Student: The target is a formyl transferase N-terminal domain-containing protein from Thalassobaculaceae.

Target sequence: MIAVPGKEALDRLYATFDEGSPFPGRLIGFVTDVIVPIGYLKATRLAPVNFHPGPPEYPGLRAIEFAHRERARSYGVTAHAMTLPVDSGQIIGVNRFPVPAGTTDDTLRFQTWRAAYALLLHLLPVLASDAAPTPVGAEWAERVCTDAAWRTLPGET

Starting binder: MAKLFLVKDKKDLKKVVKVLKKDFIARLAILYSDDDDDDDDDKKIIKEFNKEFKKQLKVLEKILKK

Predicted starting complex, target first:
């Protein structure tokens, strides 16, 4: 198992792999803000999988901030194929949980991490298999919770 | 903490699970280290997490035996 703490380590690692000589396994993203270049995704033998800290209604890196601002009463985690743009690949699992009124940002982030971990455990047979993951019938929302979109909202900077 | 993992096999997946469990416990400790909430509440939450983890580990072991 190779743990990759950030973009610089990812770049060094993928200096040794390419599409013709790919990493002989799977890349797993877990609640990460690192954007994986498509060339690295292609230089990985098995379909890469990411665990996004938001349900399909909240794609993008600012998902939790949008959900908290919108006072969402439900939240979750999405497991999906890694592609570009981020959080746009086929969905292979979703874990949803209720968000009571008055839930703090810290509590929401903690519950999201817990839900991501539980979803990863549930999908271990998929991650351990060489077979392509089977998509579920969930679709990403068209609105993407980007940094740029966040900055355009009143009271946000 | 590592947010990306390259895995070759089931052994590597077990290592990922262990790393993420450790990170979860560290996040729990940070969430409750802030204050004057007593150590008993922290111990209770860790105890409940460990109980839940044992349940999930049994499920994991069944899945990985195949």
């Amino acid at each position: 198992m190779i743990a990759v703490p950030g973009k610089e380590a990812l770049d060094r690692l993928y200096a040794t792999f390419d599409e013709g000589s790919p990493f002989p396994g799977r890349l797993i993203g877990f609640v990460t803000d690192v954007i994986v270049p498509i060339g690295y995704l292609k230089a990985t033998r098995l379909a890469p999988v990411n665990f996004h800290p938001g349900p399909p209604e909240y794609p993008g890196l600012r998902a939790i901030e949008f959900a908290h601002r919108e006072r969402a009463r439900s939240y979750g985690v999405t497991a999906h194929a890694m592609t570009l743009p981020v959080d746009s690949g086929q969905i292979i699992g979703v874990n949803r949980f209720p968000v009571p009124a008055g839930t703090t940002d810290d509590t929401l982030r903690f519950q999201t991490w817990r839900a991501a971990y539980a979803l990863l455990l549930h999908l271990l047979p998929v991650l351990a298999s060489d077979a392509a993951p089977t998509p579920v019938g969930a679709e990403w929302a068209e609105r993407v919770c980007t940094d740029a979109a966040w900055r355009t909202l009143p009271g946000e900077t | 903490m590592a947010k990306l993992f390259l895995v070759k096999d089931k052994k590597d997946l077990k290592k990922v699970v262990k790393v993420l469990k450790k990170d979860f416990i560290a996040r729990l400790a940070i969430l409750y280290s802030d204050d004057d909430d007593d150590d008993d509440d922290d111990k209770k939450i860790i105890k409940e997490f460990n109980k839940e983890f044992k349940k999930q580990l049994k499920v994991l072991e069944k899945i990985l035996k195949k």

All structures and binding outcomes here are predicted rather than measured.

The first trial makes binder substitutions L4I, K10M and D12V. L4 pairs backbones with target V4 and touches L27, T32 and V34; K10 meets target A128, and D12 hydrogen-bonds to target M1. Is this an improvement?

Tutor: No, a large predicted regression, with no reliable pose. Losing D12's hydrogen bond may contribute, but the substitutions cannot be separated.

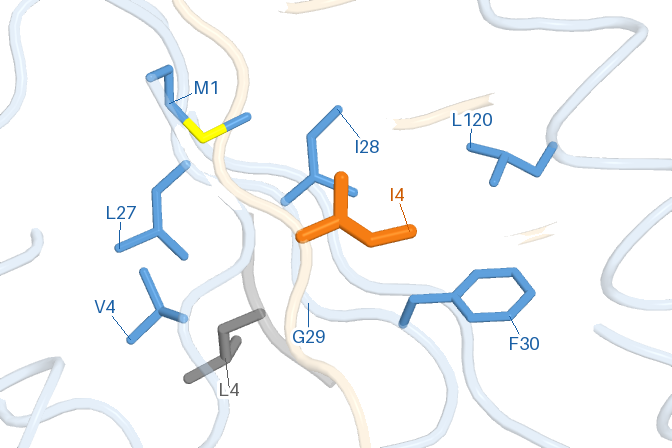
L4I near target V4, L27 and F30, with the old side chain gray, the new orange and target residues blue. Throughout, dashed lines are the polar contacts of just the one model drawn; some don't hold up in repeat predictions, and the text doesn't count them.

Student: How do A2P and F24M look? A2 touches target A3, while helical F24 lies against target F110, W113 and R114.

Tutor: Unremarkable, with predicted binding about unchanged. Those contacts persist and M24 adds target Y117, suggesting that position 24 needs no ring. The start remains the incumbent.

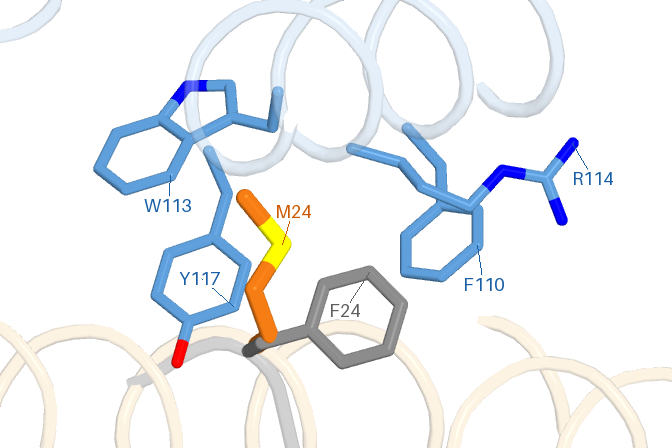
F24M beside target F110, W113, R114 and Y117.

Student: What are V7P and F53Y likely to do? Strand residue V7 pairs backbones with target R26; F53, in the second helix, touches target Y117.

Tutor: Likely diminish binding greatly, leaving no dependable pose. Proline lacks a backbone NH and could disrupt strand pairing.

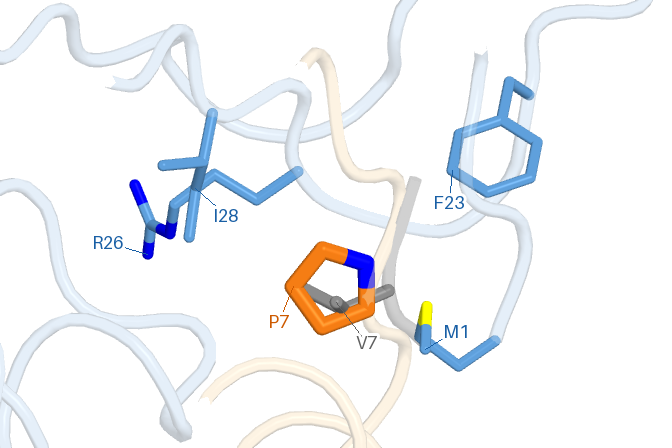
V7P near target F23, R26 and I28.

Student: Describe binding with F5I and V7L. F5 touches target M1 and A3 and pairs with I28; V7 lies against target R26 and I28.

Tutor: It is predicted to bind far more weakly than the incumbent, with no clear placement. Both positions stay hydrophobic, so shape may matter.

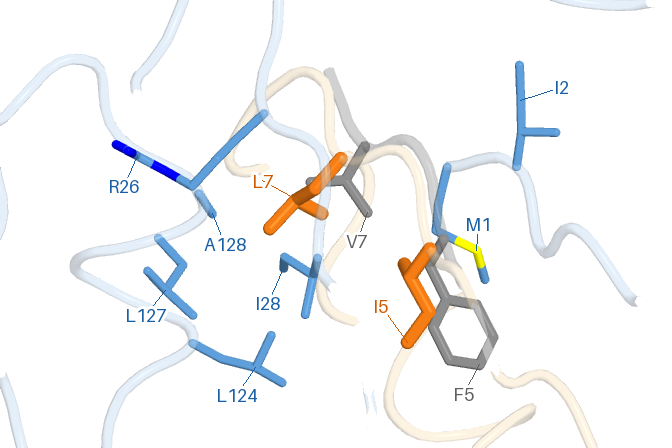
F5I and V7L near target M1, R26 and I28.

Student: Is the binder stronger or weaker with L6I, K8Y and F53Y? L6 touches target L13, Y14, F23 and L27; loop residue K8, target F23 and P24; F53, target Y117.

Tutor: Neither, about on par in the prediction. I6 loses target Y14, Y8 trades target F23 for I2 and F17, and Y53 only grazes target Y117. Gains and losses may cancel.

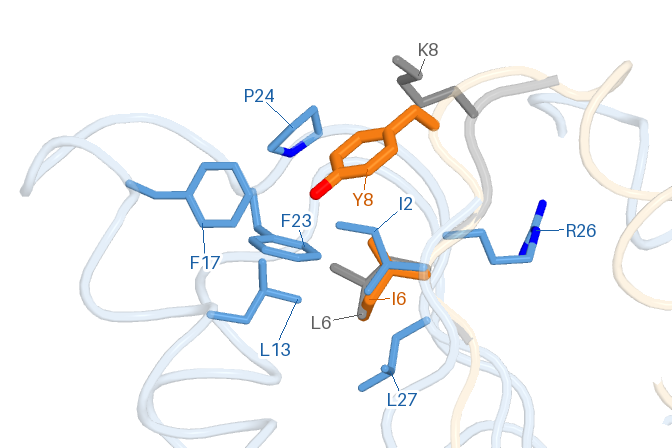
L6I and K8Y among target I2, F17, F23 and L27.

Student: Sort L6R, V7Q and I63A together as stronger, weaker or unchanged. L6 and V7 pair with target I2 and R26, and I63 touches target P125.

Tutor: Much weaker, as computed, without a credible pose. Arginine plausibly fits badly in L6's hydrophobic surroundings, though the other substitutions may contribute.

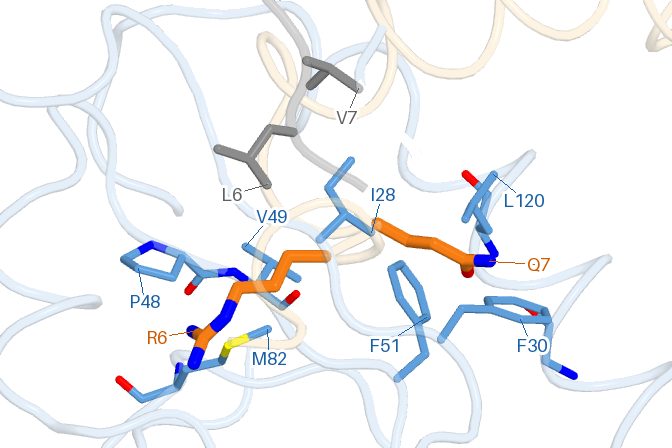
L6R and V7Q laid onto the earlier pose, with target I28, F30 and F51.

Student: Do L4Q and D23I improve binding? L4 sits among target V4, L27, T32 and V34, and D23 against target W113.

Tutor: No; predicted binding is neither better nor worse. I23 keeps target W113. Q4 keeps its backbone pairing and hydrogen-bonds to target T32, perhaps offsetting lost hydrophobic packing.

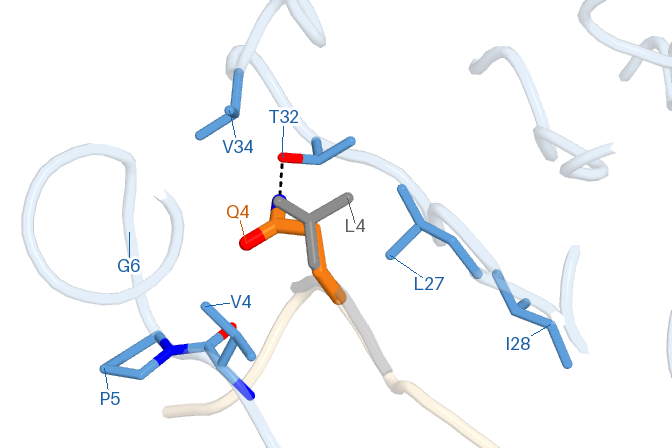
L4Q near target V4, T32 and V34.

Student: How do L4F, E48D and Q56A look? L4 occupies that same pocket; in the second helix, E48 has no steady partner and Q56 touches target L121.

Tutor: Promising: predicted binding improves, making this the incumbent. F4 additionally reaches target L10, G29 and V36, D48 brushes target R114, and A56 retains target L121. A better-filled pocket seems the likeliest reason, though F4 is not tested alone.

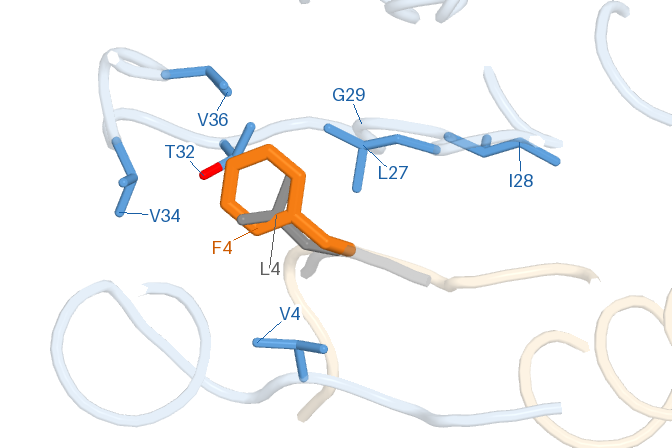
L4F among target L27, G29, V34 and V36.

Student: What are V7Q, V16Y and L20A likely to do? V7 pairs with target R26. In the first helix, V16 touches target M1, and L20 target F30, W113, Y117 and L120.

Tutor: Likely diminish binding sharply; no convincing pose emerges. Alanine could leave a hydrophobic cavity, but V7 also changes again.

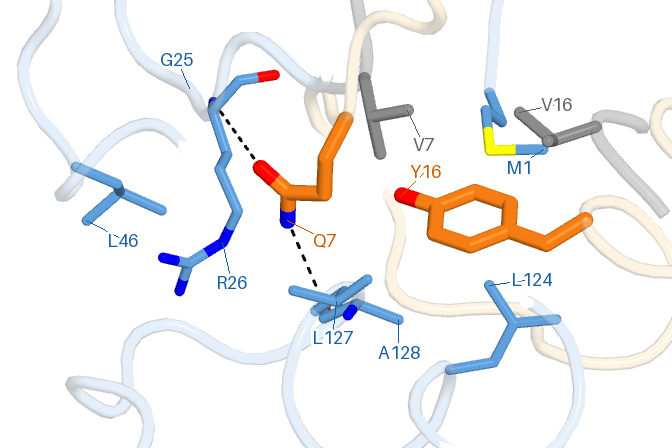
V7Q and V16Y near target M1, R26 and L127.

Student: Describe binding with F5Y and F24L. F5 touches target M1 and A3, and F24 target F110, W113 and R114.

Tutor: In the model it binds much as the incumbent does. Those contacts survive and L24 adds target Y117, so both replacements seem to preserve the packing.

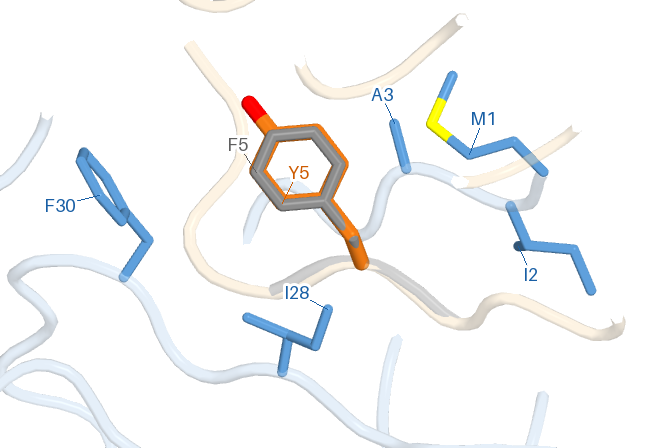
F5Y beside target M1, A3 and I28.

Student: Stronger or weaker with F49Q and I63P? In the second helix, F49 touches target Y117, and I63 target P125 and A128.

Tutor: Neither; predicted binding is about level. Q49 hydrogen-bonds to target R114, while P63 has no lasting contact. Proline may be tolerable so near the chain's end.

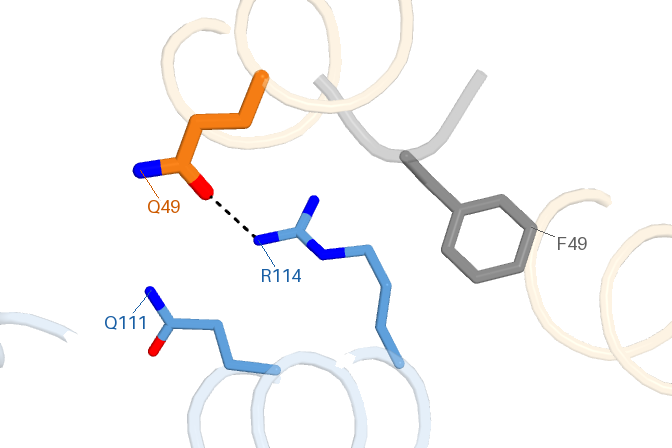
F49Q near target Q111 and R114, with the old binder laid onto the new pose.

Student: Which bin for F4W, R27M and A56M: stronger, weaker or unchanged? F4 occupies its pocket, R27 touches target F110 and W113, and A56 target L121.

Tutor: Weaker, by prediction. W4 loses target L10 and V36, M27 loses target F110, and M56 keeps target L121. K3's salt bridge to target D33 also goes. Tryptophan may be too bulky to seat fully.

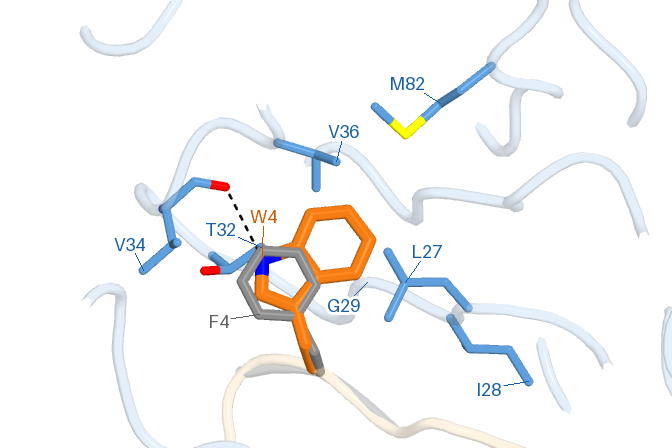
F4W among target L27, V34 and V36.

Student: Are K3E, L13N and F24I an improvement? K3 pairs with target V4 and F30 and makes that salt bridge. Binder L13 touches target L127 and A128; F24, target F110, W113 and R114.

Tutor: No, a predicted regression. E3 hydrogen-bonds to target T32 but approaches the like-charged D33, N13 loses steady contact, and I24 touches only target Y117. Lost helix packing could explain it.

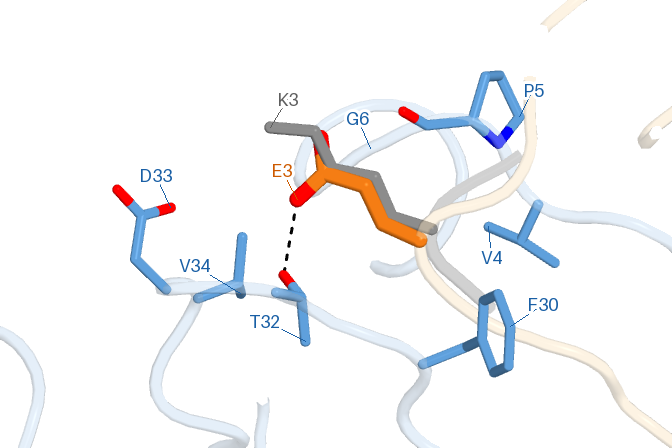
K3E near target G6, T32 and D33.

Student: How do K8E and D23E look? K8 touches target F23, and D23 target W113.

Tutor: Promising: computed binding improves, and both join the incumbent. E8 touches target F23 and P24, and E23 stays on target W113. Glutamate suits helices better than aspartate, which may help; the contacts explain little.

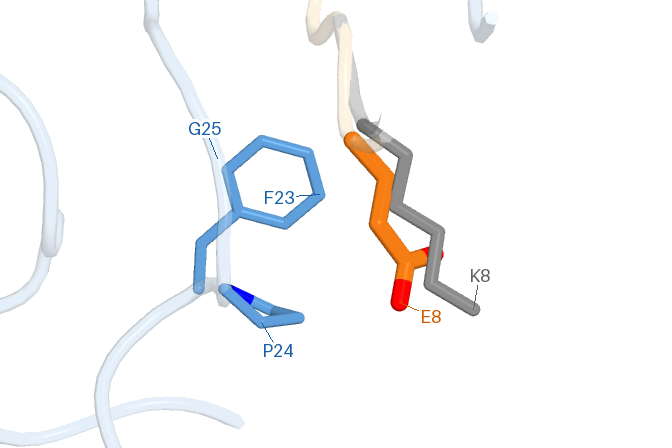
K8E beside target F23, P24 and G25.

Student: What are V7T and F49H likely to do? V7 pairs with target R26, and F49 rests on target Y117.

Tutor: Likely diminish binding greatly, with no trustworthy pose. Position 49 accepts glutamine in an earlier trial, so suspicion falls on threonine, which resembles valine in shape but is polar.

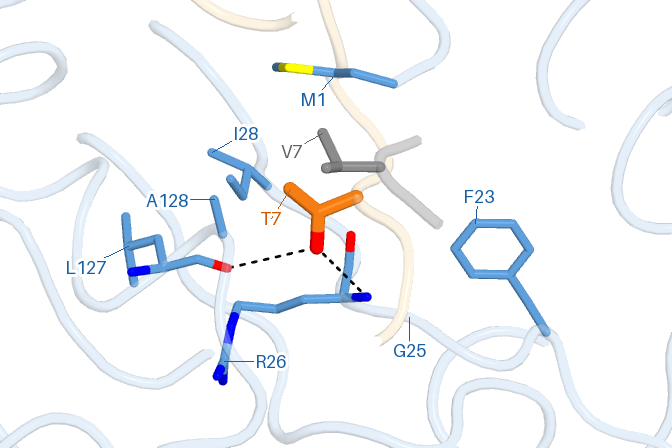
V7T near target R26, I28 and L127.

Student: Describe binding with V7I, L20N and F53Y. V7 has that same pairing, L20 nestles among target F30, W113, Y117 and L120, and F53 grazes target Y117 and L121.

Tutor: It is expected to bind far more weakly, and its placement is uncertain. Burying asparagine could be costly, and even isoleucine may crowd position 7.

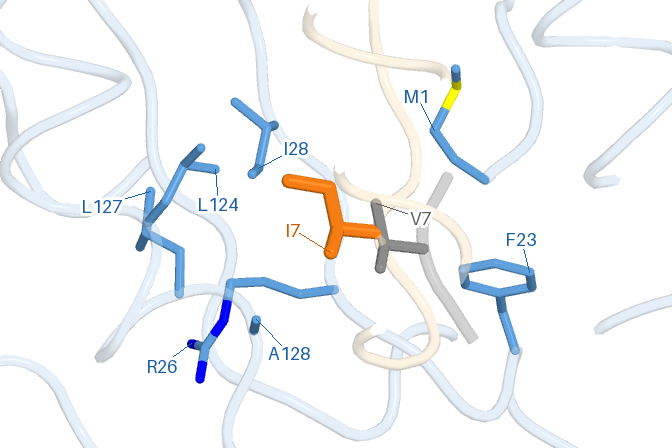
V7I near target R26, I28 and L127.

Student: Stronger or weaker with K3D, F24M and F53T? K3 touches target P5 and T32; F24, target F110, W113, R114 and Y117; F53 skims target Y117 and L121.

Tutor: Stronger in the prediction, so all three carry forward. D3 hydrogen-bonds to target G6 and T32, T53 hydrogen-bonds to target Y117, and M24 loses target F110. With F24M part of an earlier neutral trial, the new hydrogen bonds seem the likelier cause.

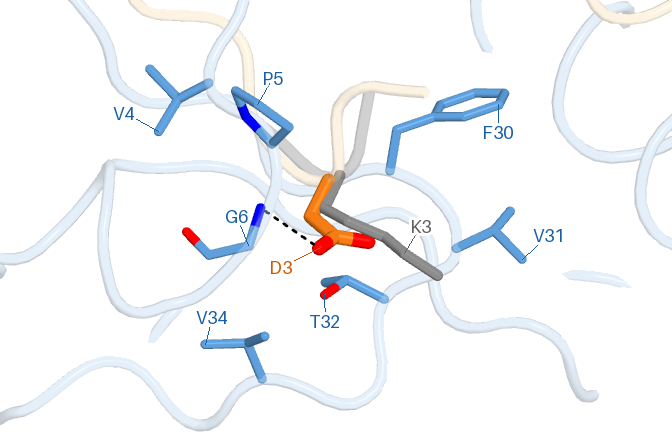
K3D near target P5, G6 and T32.

Student: Sort L31H with D42Y as stronger, weaker or unchanged. L31, in the first helix, touches target D106, T107 and F110; D42, in the second, has no steady contact.

Tutor: A stronger predicted binder, and the new incumbent. H31 keeps target T107 and F110, while Y42 finds no steady partner. Binder E52 gains a salt bridge to target R114, so the benefit may be indirect.

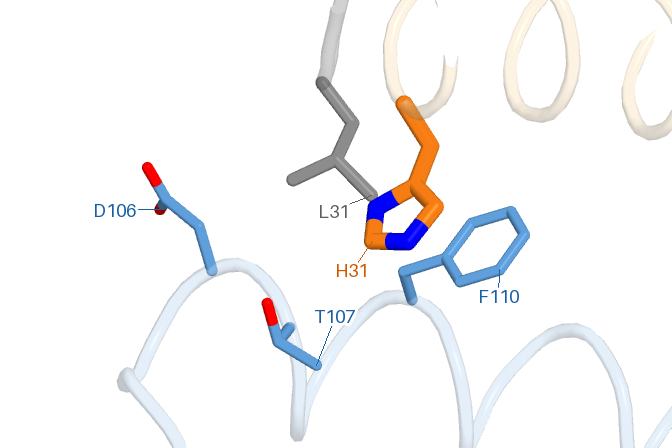
L31H beside target D106, T107 and F110.

Student: Which design is best overall?

Tutor: This incumbent, predicted to bind far better than the start, with a confidently modelled interface. It carries K3D, L4F, K8E, D23E, F24M, L31H, D42Y, E48D, F53T and Q56A.

Final binder: MADFFLVEDKKDLKKVVKVLKKEMIARLAIHYSDDDDDDDDYKKIIKDFNKETKKALKVLEKILKK

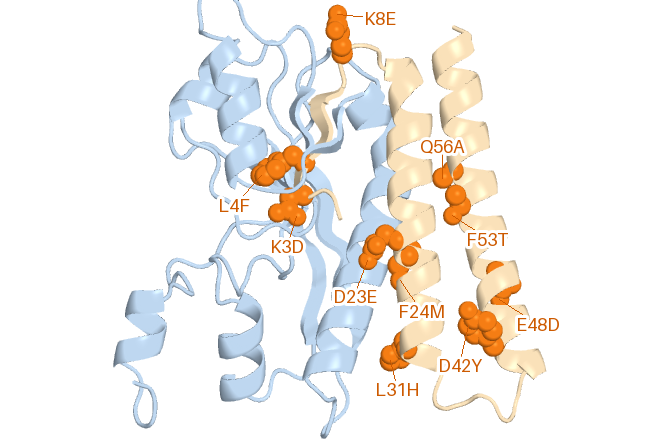
The final complex, with the target pale blue, the binder pale orange and side chains that differ from the start as orange spheres.

Student: What does this target want from a binder?

Tutor: The predictions favor a strand at binder positions 3 to 7 that pairs with the target's backbone. They favor aspartate at 3 for hydrogen bonding, phenylalanine in the pocket at 4, an aromatic at 5, leucine or isoleucine at 6, and valine at 7. In the binder's helices, they favor leucines at 13 and 20, glutamate at 23, methionine or a similar hydrophobe at 24 against target W113, and polar partners at 52 and 53 for target R114 and Y117.

Above all, they argue against replacing binder V7: every trial that does so loses a reliable pose, although other substitutions always accompany it. With the same caveat, they disfavor tryptophan at 4, arginine at 6, asparagine at 13, and small or polar residues at 20.